# Nanobody edits against a Bradyrhizobium AMP-binding enzyme

The target was an AMP-binding enzyme from Bradyrhizobium septentrionale, possibly just one domain of it.

Target sequence: MLLRHPAIAACAIYPLPSELGEDEVAAAVQLRPGHALEAIDVVKHCEGQIAHFAIPRFVRIVTEMPLTENGKIRKVVLRDAGMTADIWDREAAGYKPRR

Starting nanobody, numbered sequentially along the chain: QVQLVESGGGSVQAGGSLRLSCAASGSISSFFAMGWFRQAPGKEREGVAALTTNGRFTYYADSVKGRFTVSLDNAKNTVYLQMNSLKPEDTALYYCAATKRRYGILYLPKSYDYWGQGTQVTVSA

Backbone model:
Amino acid sequence: MLLRHPAIAACAIYPLPSELGEDEVAAAVQLRPGHALEAIDVVKHCEGQIAHFAIPRFVRIVTEMPLTENGKIRKVVLRDAGMTADIWDREAAGYKPRR
Amino acid sequence: QVQLVESGGGSVQAGGSLRLSCAASGSISSFFAMGWFRQAPGKEREGVAALTTNGRFTYYADSVKGRFTVSLDNAKNTVYLQMNSLKPEDTALYYCAATKRRYGILYLPKSYDYWGQGTQVTVSA
Repeated sequence: MLLRHPAIAACAIYPLPSELGEDEVAAAVQLRPGHALEAIDVVKHCEGQIAHFAIPRFVRIVTEMPLTENGKIRKVVLRDAGMTADIWDREAAGYKPRR
Repeated sequence: QVQLVESGGGSVQAGGSLRLSCAASGSISSFFAMGWFRQAPGKEREGVAALTTNGRFTYYADSVKGRFTVSLDNAKNTVYLQMNSLKPEDTALYYCAATKRRYGILYLPKSYDYWGQGTQVTVSA
């Protein structure tokens, strides 16, 4: 699902297991050059745009997306990278999305 | 009521260095981003260098990459522009700018709500 925001050049939604082993919704977000947007504001943008259960728990702002030779996002690369240090966890931050 | 005051401008020969300072009258942590713009006679104001106050995003114009460095000192409520290897083409009036909006295009003047009066930088051949 592609998020529509002026700052976002590409977005990928993928499953990421929590510490309890359950899959959670994660978003990798690539910003347009010269644009700045924080992970919490990605979540705020999702509020009212997508169903509450689909709002990401985990957000990763990336400089480049892993792409196939055909230019498609390689979600398997994002998933296999796991819980990288640049992931923002809205539950750890105490932010609850509005319904 | 927030004021931005630039200092450190002057005249220098090509190859020289200058350090510009922009002192804010209030806490710079209240801004989302701060940056430097310049305007030469007969040209439009252009983004030079900018950063978000949390340090996560930085912008440099291609013409200044590797020569200029933007930085913050939160304790002094000051943003700096270190300008090295100056060229005559860098001659311009330099402005400090800031915004409180939570999204910004760092190189666009329209993204910024607070502006200083400017400080002149002149680079002679």

All structures and binding changes here were computed, and none was checked by experiment.

## 1. L106Q

With L106Q in place, the binder was predicted to underperform the template (the best design so far, here the starting nanobody). The edit put a polar amide in place of a CDR3 leucine. Neither version had a reliable pose, so contacts could not explain the drop.

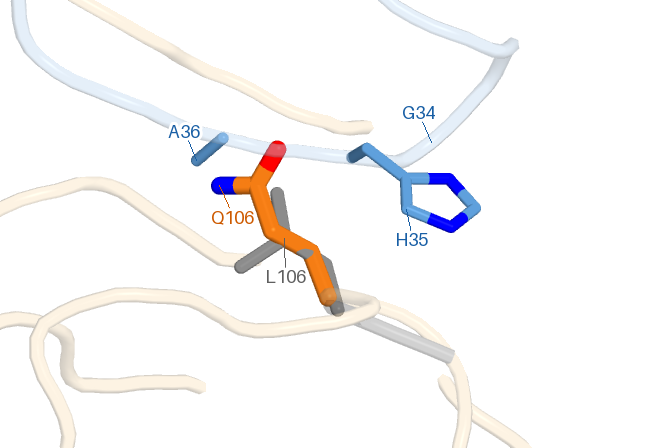
L106Q near target G34, H35 and A36, with the old side chain in gray, the new one in orange and target residues in blue. Here and below, any dashes link polar atoms that lie close in one sampled model; a bond that most other predictions lack is treated as absent in the text.

## 2. L106V

L106V reduced predicted binding. Valine kept this position hydrophobic but was shorter and branched nearer the backbone. The binder's placement remained uncertain.

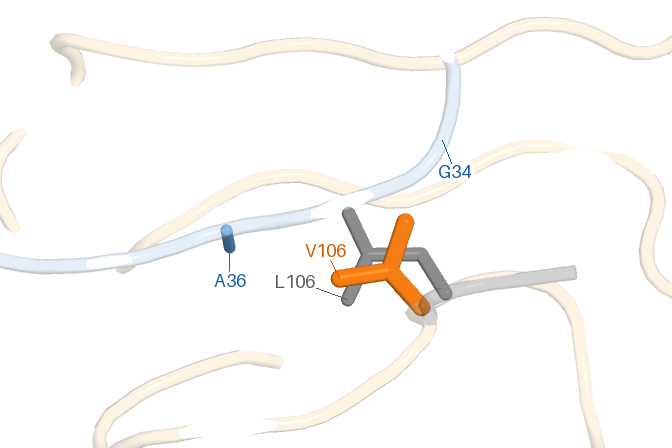
L106V near target G34 and A36.

## 3. R102N/I105S

R102N/I105S brought modelled binding down against the template. CDR3 lost a positive charge and a hydrophobic side chain together. Without a dependable pose, neither loss could be singled out.

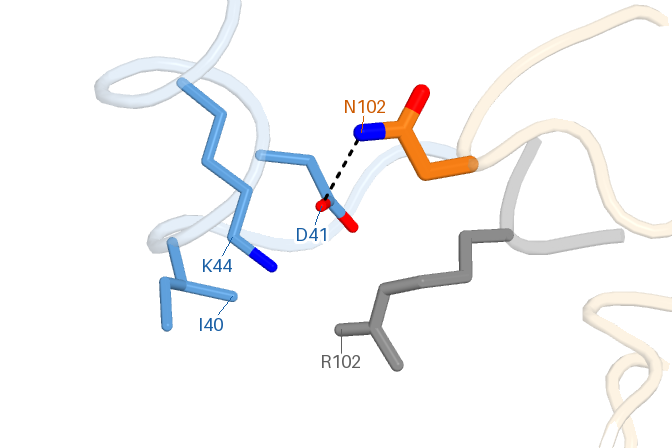
R102N near target I40, D41 and K44.

## 4. G104Y/I105H

For G104Y/I105H, the computed call was weaker binding than the template. Two rings entered CDR3, one replacing a flexible glycine, but no trustworthy interface emerged to show their effects.

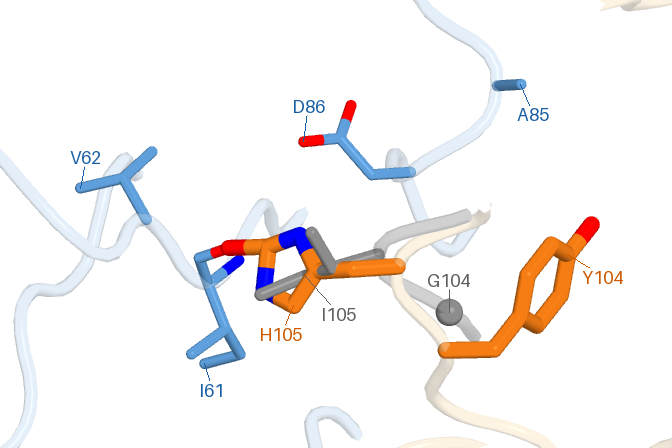
G104Y/I105H near target I61, V62, A85 and D86, with the old binder laid onto the new pose.

## 5. Y103F/L106G

After Y103F/L106G, the complex was expected to form less readily. CDR3 gave up a tyrosine hydroxyl and the whole leucine side chain. The pose was again too uncertain to interpret.

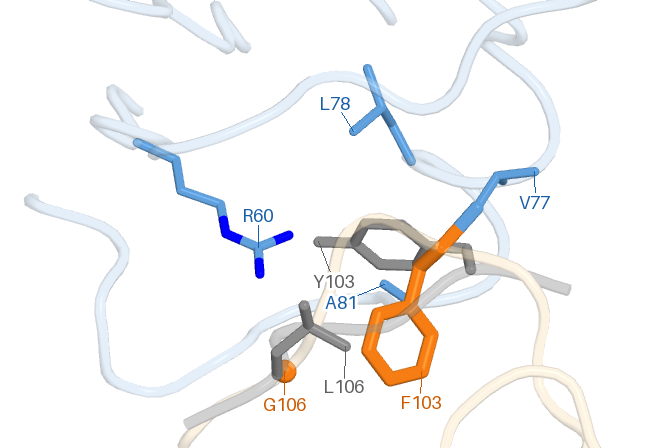
Y103F/L106G near target R60, V77, L78 and A81, with the old binder laid onto the new pose.

## 6. R102L

Carrying R102L, the binder fell short of the template in predicted binding. A neutral hydrocarbon replaced the CDR3 arginine. This hinted that arginine was useful here, although no reliable contacts showed why.

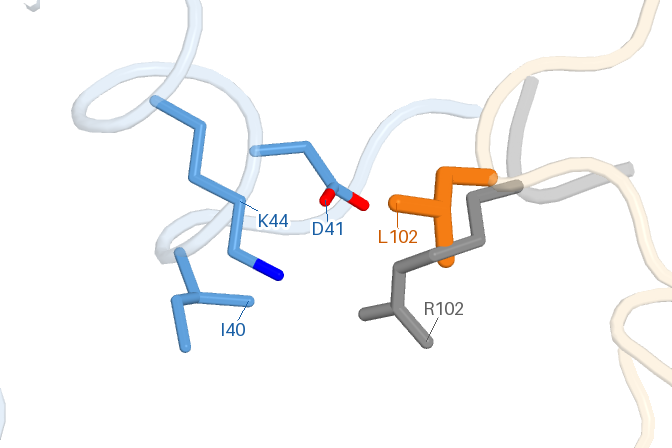
R102L near target I40, D41 and K44.

## 7. F32Y/I105S

F32Y/I105S boosted predicted binding and became the template. The binder now had a well-defined pose. Its Y32, in CDR1, lay against target A36 and E38 and hydrogen-bonded to E38, while its S105, in CDR3, rested on target H35.

Tyrosine's hydroxyl can donate a hydrogen bond to a carboxylate, which phenylalanine cannot do. That made F32Y a plausible source of the gain, though the two edits were not tested separately.

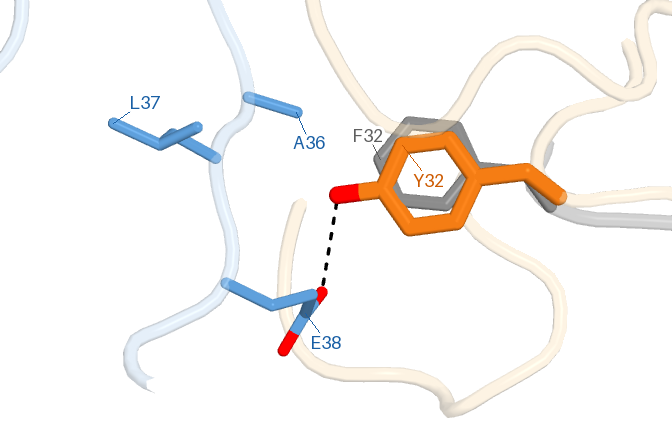
F32Y near target A36, L37 and E38.

## 8. S105Q/L106T

S105Q/L106T sent modelled binding far below the template's. Binder S105 had touched target H35, and binder L106 had packed against target A36 while making a backbone-to-backbone hydrogen bond with G34. With a longer glutamine and a smaller, polar threonine, the pose became unreliable. Either edit might have unsettled this stretch.

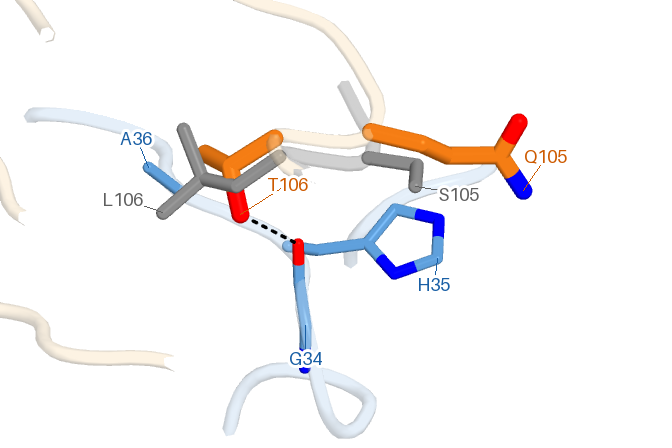
S105Q/L106T near target G34, H35 and A36.

## 9. L106Q

The computed call for L106Q on this template was much weaker binding. No dependable pose survived. Glutamine has the same backbone groups as leucine, so the likelier problem was its polar tip, a poor partner for the methyl group of target A36.

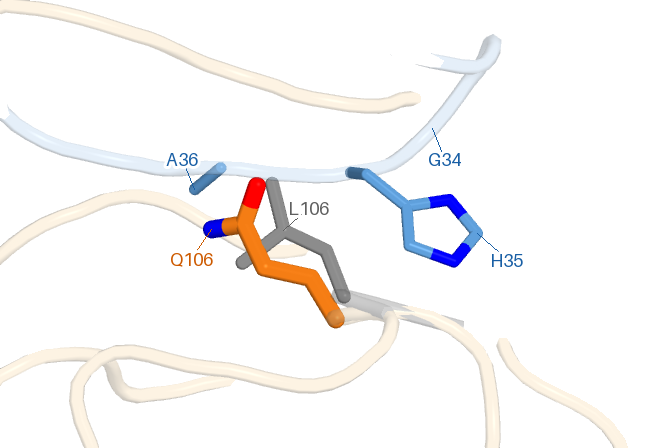
L106Q near target G34, H35 and A36, with the variant laid onto the earlier design's pose.

## 10. R102K/Y107F

With R102K/Y107F, the complex was predicted to form far less readily. Binder R102 had made a salt bridge with target D41, and binder Y107 had leaned on target G34 and H35. Although lysine kept the charge and phenylalanine the ring, the pose became uncertain. Arginine's forked hydrogen-bonding group, tyrosine's hydroxyl or both may have mattered.

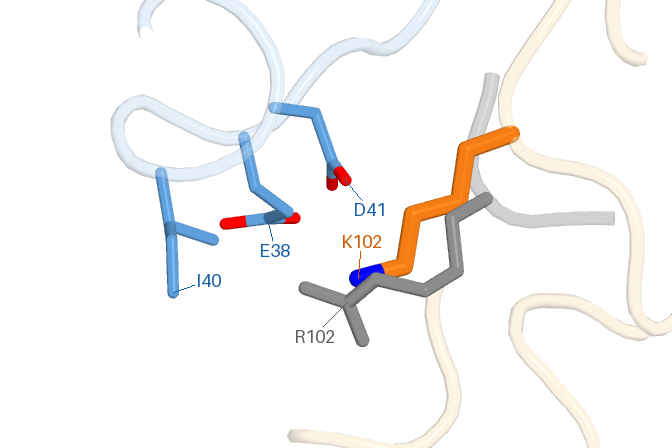
R102K near target E38, I40 and D41, with the variant laid onto the earlier design's pose.

## 11. Y59G

With Y59G in place, the binder badly underperformed the template in the prediction and lost its defined pose. Y59, in CDR2, had only grazed target G34, too little to explain so large a drop. Its ring may have supported nearby parts of the binder, or glycine may have loosened the backbone.

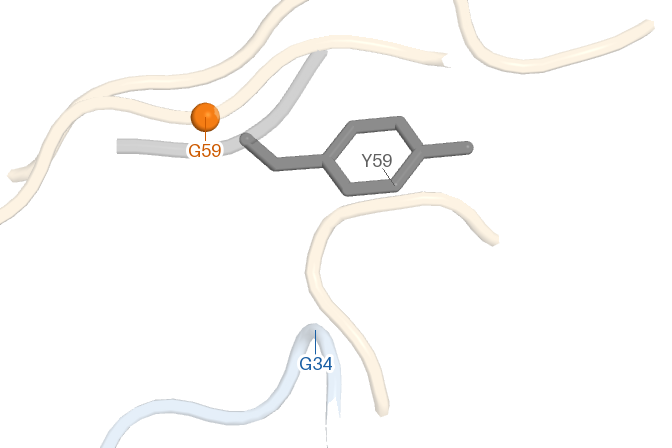
Y59G near target G34, with the variant laid onto the earlier design's pose.

## 12. L106F

L106F sharply reduced predicted binding. Leucine's contacts with target G34 and A36 gave way to an uncertain pose. Since phenylalanine is also hydrophobic, the position appeared to select for size and shape as well.

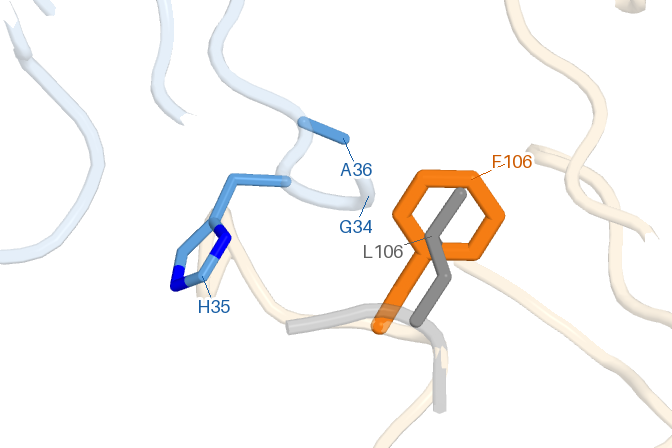
L106F near target G34, H35 and A36, with the variant laid onto the earlier design's pose.

## 13. G104V/K110S

G104V/K110S put modelled binding far above the template's, and both edits were carried forward. In CDR3, V104 kept the backbone-to-backbone hydrogen bond that glycine had made with target A36. Binder position 110 had no persistent target contact as lysine or serine.

The contacts therefore did not explain the gain. Valine favors an extended backbone and may have steadied the loop, but a contribution from K110S could not be excluded.

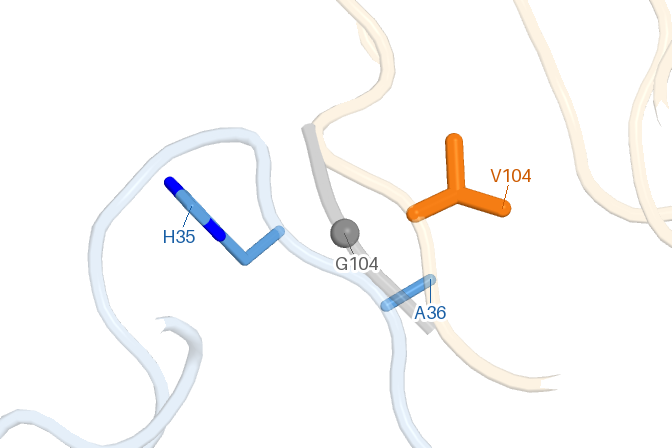
G104V near target H35 and A36.

## 14. L106N/Y107K

For L106N/Y107K, computed binding was greatly weakened relative to the template. Binder N106 retained the backbone hydrogen bond with target G34 but lost the packing on A36. Binder K107 only brushed G34, where tyrosine had covered both G34 and H35.

Binder Y103 picked up a contact with target P6, which apparently did not compensate. The backbone bond seemed insufficient without side-chain packing around it.

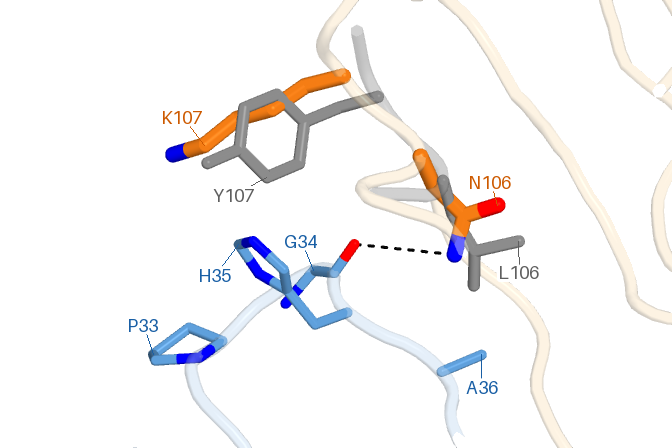
L106N/Y107K near target P33, G34, H35 and A36.

## 15. S105I

After S105I, the complex was expected to form more readily, and this design became the template. The edit restored the starting isoleucine, which sat against target H35 as serine had but offered more nonpolar surface.

Binder Y103 also changed partners, leaving target L37, packing against P6 and A7 and gaining a hydrogen bond to H35. Isoleucine may thus have helped partly by repositioning its neighbor. The result also suggested that F32Y had driven the gain in design 7.

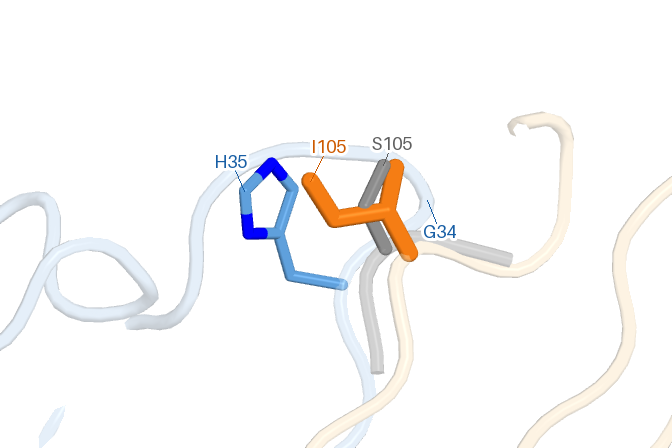
S105I near target G34 and H35.

## 16. Y103R

Bearing Y103R, the binder was predicted to do worse than the template. Tyrosine had packed against target H5, P6, A7 and H35 and hydrogen-bonded to H35. Arginine kept only the H5 and P6 contacts. A flexible, charged chain probably fitted this patch less well than a flat ring with a hydroxyl.

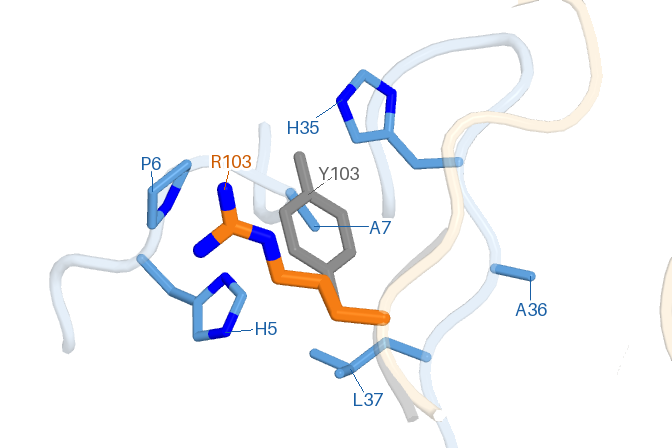
Y103R near target H5, P6, A7, H35, A36 and L37.

## 17. L106V

L106V cut predicted binding steeply. The template's leucine had still engaged target G34 and A36, whereas valine left no reliable pose. Its shorter, differently branched side chain probably could not reproduce leucine's fit.

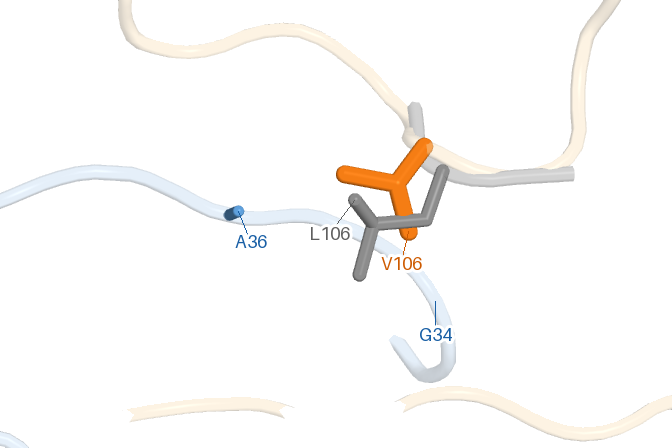
L106V near target G34 and A36, with the variant laid onto the earlier design's pose.

## The resulting nanobody

Design 15 was the best overall. It differed from the start by F32Y/G104V/K110S and had a well-defined modelled interface and far better predicted binding.

Final sequence: QVQLVESGGGSVQAGGSLRLSCAASGSISSFYAMGWFRQAPGKEREGVAALTTNGRFTYYADSVKGRFTVSLDNAKNTVYLQMNSLKPEDTALYYCAATKRRYVILYLPSSYDYWGQGTQVTVSA

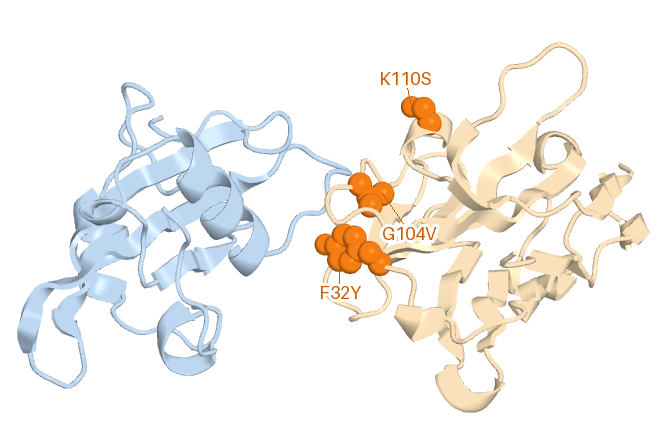
The whole final complex, with the target in pale blue, the binder in pale orange and side chains differing from the start as orange spheres.

## What the predictions favored

The predictions favored a CDR3 running along the target's G34–A36 loop, held by backbone hydrogen bonds from binder V104 to A36 and binder L106 to G34. Around these, the binder did best with leucine at 106 against target A36, isoleucine at 105 against H35, and tyrosine at 107 against G34. Tyrosine at 103 bridged target H5–A7 and H35. Valine at 104 was favored together with serine at 110.

The target's acidic residues were met by hydrogen-bond donors and positive charge. Binder R102 paired with target D41, while target E38 took hydrogen bonds from binder Y32 and N54 and a salt bridge from R56. Binder F57 covered the hydrophobic target residues L31, A36, L37 and I61. These three CDR2 residues, N54, R56 and F57, were never edited, so their importance was inferred from the pose alone.

The clearest thing to avoid was replacing binder L106, since every design that did so lowered predicted binding, whether the substitute was polar, smaller or aromatic. The predictions also disfavored arginine at 103, glycine at 59, and every design that replaced R102 or Y107, although Y107 was only changed alongside other edits.